Substitutions at the interface between a nanobody and a DUF5615 protein

The nanobody covered a largely helical surface of its target, a bacterial DUF5615 domain-containing protein, where nonpolar side chains lay beside charged and polar groups from neighbouring strands and loops. All structures and binding effects described here were predicted by computation, and none was measured.

Target sequence: MRILIDMNLSPRWVEFFQKNDIEAIHWMKVGRPNDADKVIFQFASANDYIVFTNDLDFGAILAATQAKSPSVFQLKSQDLLPDAIGEIVVRCLNQYKNYIEEGSLITFDINKIRVRILPLK

Starting nanobody sequence: QVQLVESGGGLVQPGGSLRLSCVASGFTLSPDGFPSMGWFRQAPGKEREGLSRIIAGVNDYTSYSDSVKGRFTISRDNAKNTVYLQMNSLKPEDTAVYYCARIVVGLRYFKEYFYWGQGTQVTVSS

Structure prediction before any mutation:
Amino acid sequence: MRILIDMNLSPRWVEFFQKNDIEAIHWMKVGRPNDADKVIFQFASANDYIVFTNDLDFGAILAATQAKSPSVFQLKSQDLLPDAIGEIVVRCLNQYKNYIEEGSLITFDINKIRVRILPLK
Amino acid sequence: QVQLVESGGGLVQPGGSLRLSCVASGFTLSPDGFPSMGWFRQAPGKEREGLSRIIAGVNDYTSYSDSVKGRFTISRDNAKNTVYLQMNSLKPEDTAVYYCARIVVGLRYFKEYFYWGQGTQVTVSS
């Protein structure tokens, strides 16, 4: 399981995922801060990364392109730091691993998990 | 028609260094598609072990196994369509056949497909 962390989320997520035996990279390590979302998707799809983001635009891109990948894990939480939500996020990633492997948009709200199989309508 | 040709192997004393090269043909290491390459090794009677990976991009992303981290460095030269493995502080347990590979993602996540080179022998011995 490989996670690509969007520019909008803290680099602290990298260390947190690594402590949980999950490979993770932050986009700042491989791309430019102002790269378009399409470029981030190309990297993730080409190299089997899950896009980890709080940006709602990724859902719209998946729908518009009818893409089957990458899988997107979308945070809709008020607190976006690993200290607050990290343990629940890791449990969610493990619980929905099969959906992630098939290509899915997972919307994480601390009270509700929503899973949509790619490609979106 | 992907082809990978490794070179630079040989006999070296413990503590020594070697630089392996992997010349690619049939595809380009251009960062536009974020191509992924890796170095692997296989000692006699053992399973093939992943050592390092490089993903070409604006900044190259590199990763290493714990067994070689800090001693080995993966790099690329886009103009020569070549990937390198710089191996420092070599130990007798590094003795193996070293393989370069192109790593391609299949249709499903966690399904990787490999194009292998022929391998190059590295022997670390007094």

Each round made one substitution in the template, meaning the best design so far, and was judged against it. All substitutions lay in the nanobody's binding loops, CDR1, CDR2 and CDR3.

The first round made N59Q in CDR2, where the asparagine lay against target V30 and shared a backbone hydrogen bond with it. The variant was predicted to bind far more weakly. It had no reliable placement on the target, and the contacts did not explain why so small a change mattered.

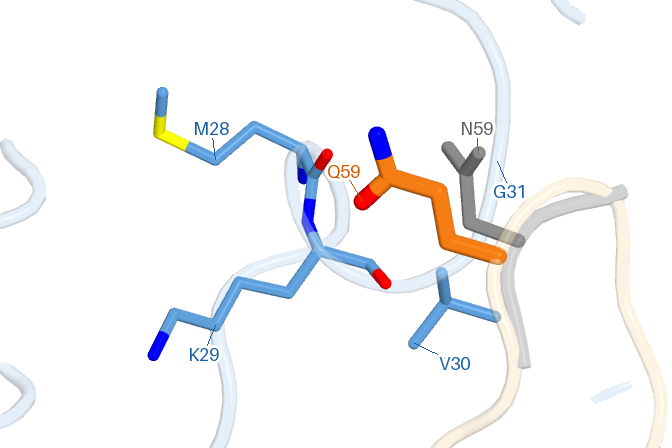
N59Q is shown with the old side chain in gray, the new in orange, and target M28, K29, V30 and G31 in blue. Only one of the repeated predictions is pictured each time, with dashes for its possible hydrogen bonds; the text counts only contacts that most of the models share.

In CDR1, F34I replaced a ring that rested on target V39, Q42 and F43, at a position whose backbone hydrogen-bonded to target N47. This was expected to hurt greatly. No dependable complex emerged, suggesting that a branched aliphatic group could not stand in for the flat ring.

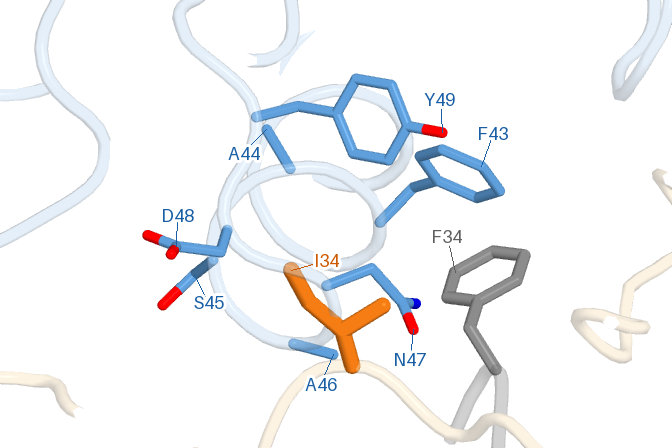
F34I is overlaid on the template's pose, beside target F43 through Y49.

N59Y put an aromatic residue in place of the asparagine beside target V30. Predicted binding was essentially unchanged, and the template kept its asparagine. The tyrosine preserved both interactions with target V30 and also reached target K29, without evident benefit.

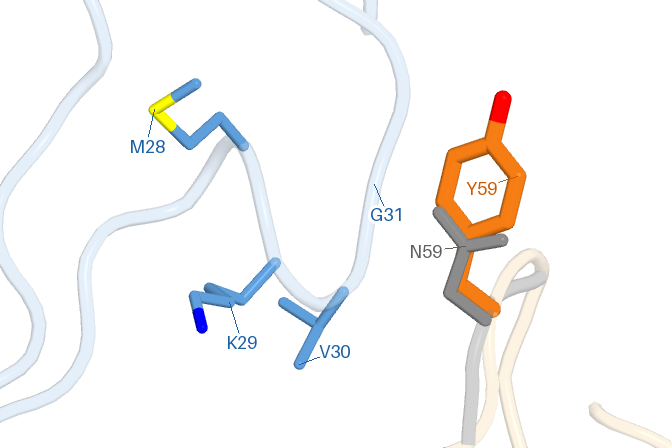
N59Y is shown with target M28 through G31.

In CDR3, F110G removed a ring that touched target M1 and E101, from a residue whose backbone bonded to target D48. The variant was predicted to bind more tightly and became the template. Glycine kept only the hydrogen bond, and nanobody Y109 lost contact with target I100. Lost contacts could not explain a gain, but glycine may have eased strain in the loop.

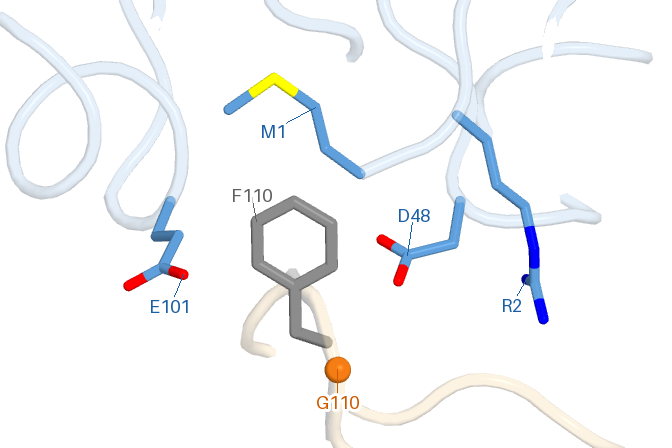
F110G is shown with target M1, R2, D48 and E101.

F34R introduced a long, positive side chain where the CDR1 ring met target V39, Q42 and F43. Much weaker binding was predicted. The nanobody could not be placed with confidence, perhaps because a flexible, charged group suited this mostly nonpolar patch poorly.

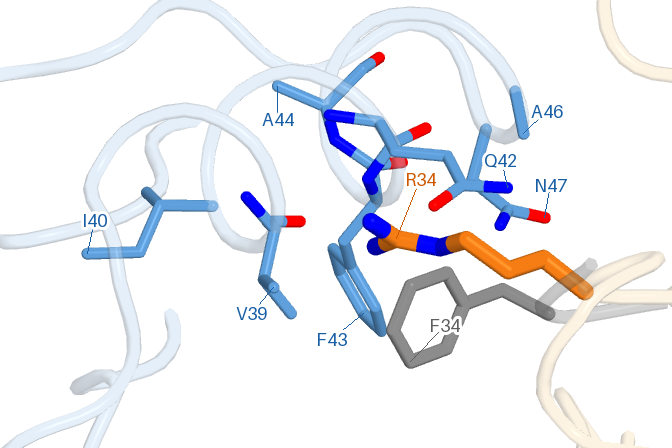
F34R is overlaid on the template's pose, near target V39, Q42, F43 and N47.

I55S exchanged the CDR2 isoleucine lying against target F43 and N47 for a small polar residue. The substitution was expected to hurt severely. The binding arrangement became uncertain, plausibly because serine offered too little nonpolar surface to cover target F43.

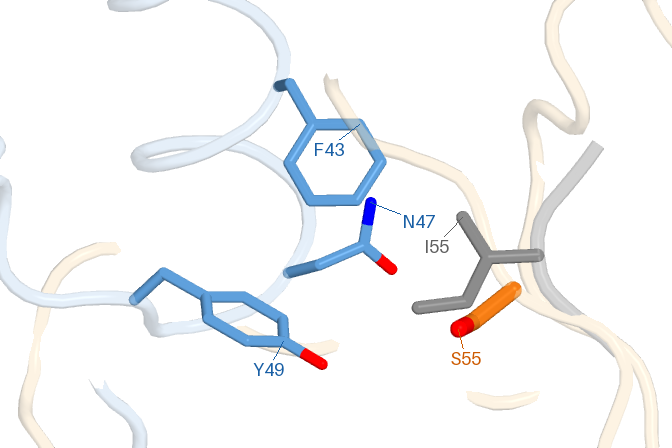
I55S is overlaid on the template's pose, with target F43, N47 and Y49.

F34N set a neutral amide in place of the ring on target V39, Q42 and F43. This variant was predicted to bind far more weakly. It found no convincing position, which implied that charge alone had not accounted for the arginine result.

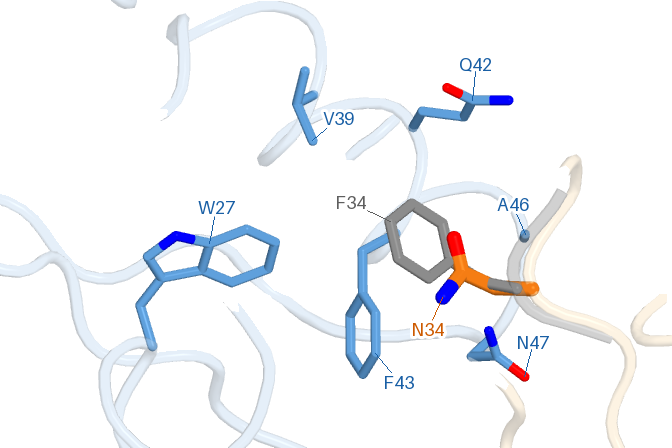
F34N is overlaid on the template's pose, near target W27, V39, Q42 and F43.

E112D shortened the CDR3 glutamate that formed a salt bridge with target R2. The prediction was for much weaker binding, with no trustworthy complex to inspect. Because the charge was conserved, the likely problem was reach, aspartate being one methylene shorter.

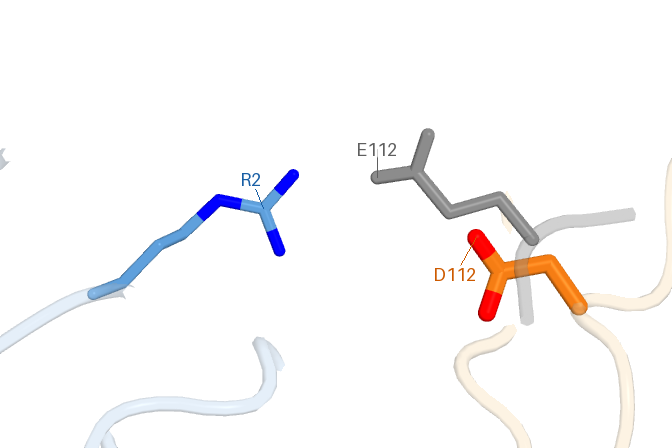
E112D is shown with target R2.

F34D brought a negative charge to the CDR1 position that covered target V39, Q42 and F43. It was expected to hurt badly. No binding mode was well defined, and the short carboxylate probably combined the loss of ring packing with a high cost of removal from water.

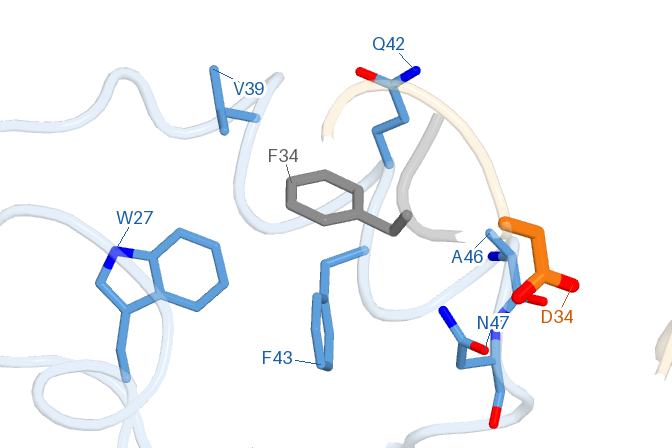
F34D is overlaid on the template's pose, near target V39, Q42, F43 and N47.

G33V added a branched side chain to the adjacent CDR1 glycine, which only grazed target Q42 and A46. The variant was predicted to bind far more weakly, and its placement was unreliable. Valine may have crowded the target helix or distorted the backbone that presented nanobody F34.

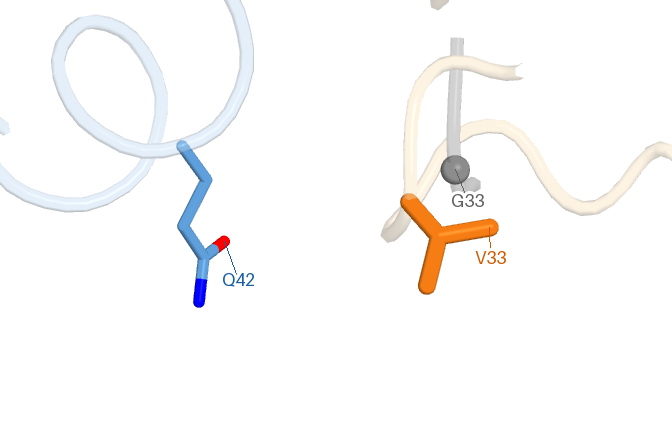
G33V is shown with target Q42.

V105G removed a CDR3 side chain resting on target A46, N47 and D48. It was expected to make little difference, so valine stayed. Glycine merely brushed target S45, A46 and D48, but nanobody I55 gained contact with target Y49 and the backbone of nanobody G106 bonded to target D48. That aspartate also came near the like charge of nanobody E112. These gains and losses may have cancelled.

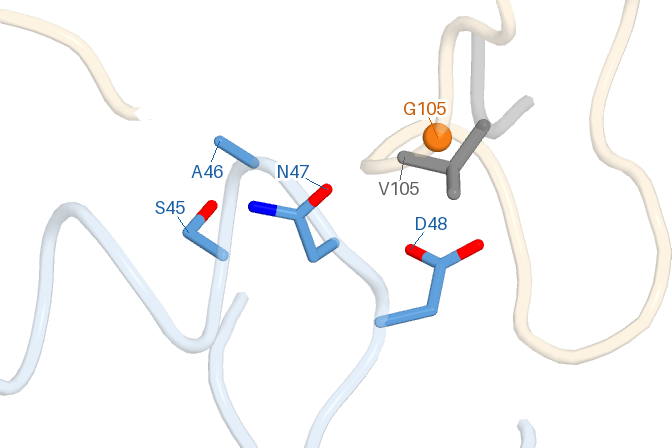
V105G is shown with target S45 through D48.

In CDR2, Y61V put a smaller residue in place of the tyrosine on target I25 and V30. Tighter binding was predicted, and the substitution was carried forward. Valine touched target I25 and F43, while nanobody N59 gained contact with target K29. A compact nonpolar group apparently fitted this hydrophobic surface better than the long phenol.

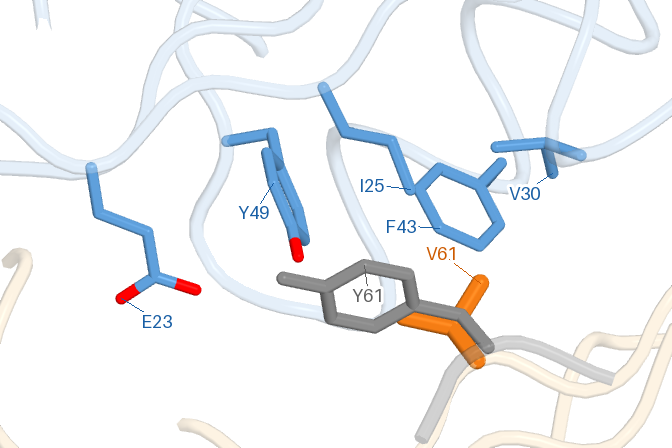
Y61V is shown with target E23, I25, V30, F43 and Y49.

G57A added a methyl group to a CDR2 glycine that had no consistent contact with the target. The change was expected to help, and it entered the template. Alanine only skimmed target V30, so the benefit may have come more from stiffening the loop than from packing.

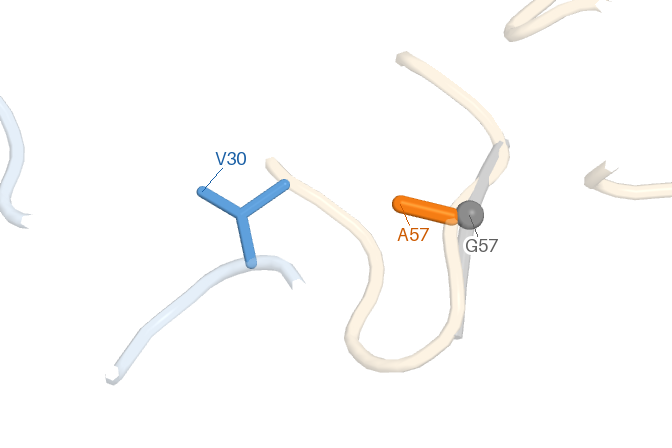
G57A is shown with target V30.

N59Y was tried on this template, in which the asparagine touched target K29 and V30 and bonded to the latter's backbone. The variant was predicted to bind more tightly and was adopted. Tyrosine had the same partners, so the contacts did not explain the difference from its earlier neutral result. The intervening substitutions, perhaps those at nearby positions 57 and 61, may have seated the ring better.

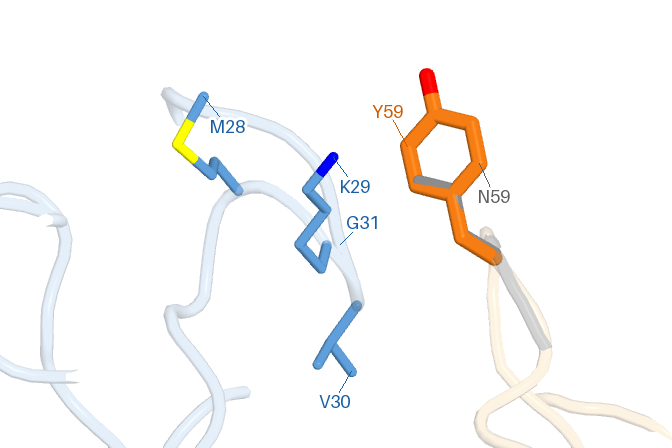
N59Y is shown beside target M28, K29, V30 and G31.

Y109S truncated a CDR3 tyrosine that lay among target D48, Y49, I50, S71 and E101. It hydrogen-bonded to the backbones of target Y49 and S71, and its own backbone paired with that of target E101. Weaker binding was predicted. Serine held no lasting contact, and nanobody G110 lost its bond to target D48, suggesting that the ring had anchored this stretch of loop.

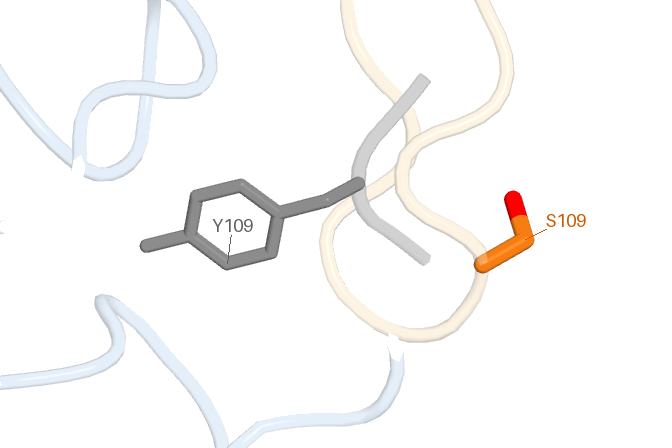
Y109S is shown with the template overlaid on the variant's pose and no target residue near enough to draw.

G110Y placed a ring at the CDR3 glycine whose backbone bonded to target D48. This was expected to hurt. The tyrosine touched target D48, E101 and E102 and hydrogen-bonded to target S71, but nanobody Y109 lost its packing against target Y49 and S71 and its backbone bond to target E101. The new ring seemed to compete with its neighbour.

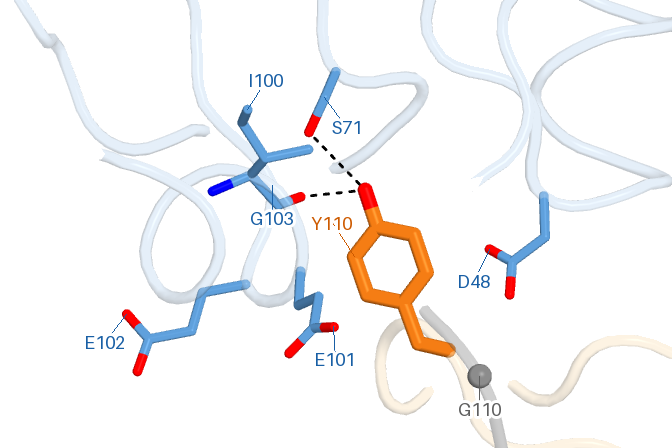
G110Y is shown near target D48, S71, E101 and E102.

F34I was tested on the current template, where the ring still covered target V39, Q42 and F43. The variant was predicted to bind far more weakly. Isoleucine made no stable contact, nanobody V61 left target F43, and nanobody E112 lost its salt bridge to target R2. Losses in both other loops suggested that the ring helped orient the whole nanobody.

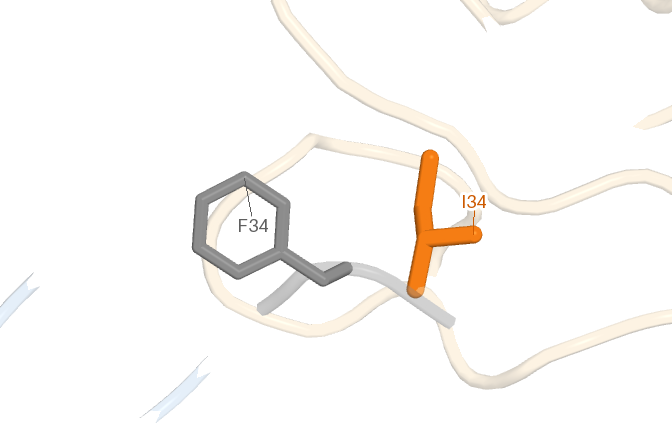
F34I is shown with the template overlaid on the variant's pose and no target residue within drawing range.

The best design carried G57A/N59Y/Y61V/F110G. It was predicted to bind far more tightly than the starting nanobody, through a confidently modelled interface.

Its sequence was: QVQLVESGGGLVQPGGSLRLSCVASGFTLSPDGFPSMGWFRQAPGKEREGLSRIIAAVYDVTSYSDSVKGRFTISRDNAKNTVYLQMNSLKPEDTAVYYCARIVVGLRYGKEYFYWGQGTQVTVSS

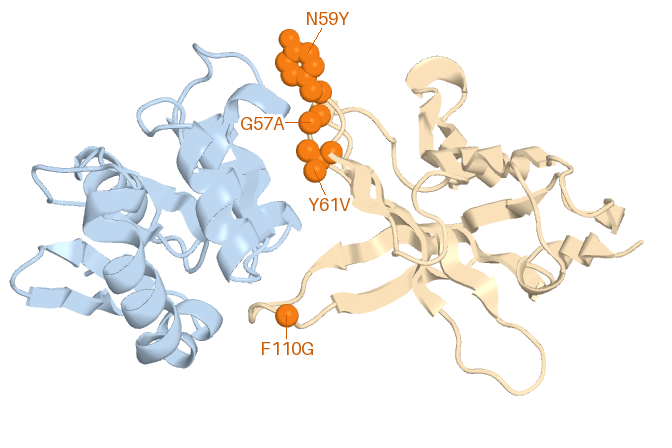
The whole final complex is shown with the target in pale blue, the nanobody in pale orange and the substituted side chains as orange spheres.

Taken together, the predictions favored a binder that surrounded target F43 with nonpolar groups: a phenylalanine ring at position 34, isoleucine at 55 and a compact valine at 61. In CDR3 they favored tyrosine at 109, bonding to the target backbone, and glutamate at 112, long enough to reach target R2. Near target K29 and V30, alanine was preferred at 57, and tyrosine at 59 once the other substitutions were present, while position 105 accepted valine or glycine. The predictions argued against aliphatic, polar or charged replacements at 34, serine at 55 or 109, glutamine at 59 and aspartate at 112. They also favored glycine over bulkier residues at 33 and 110, each directly beside an aromatic anchor.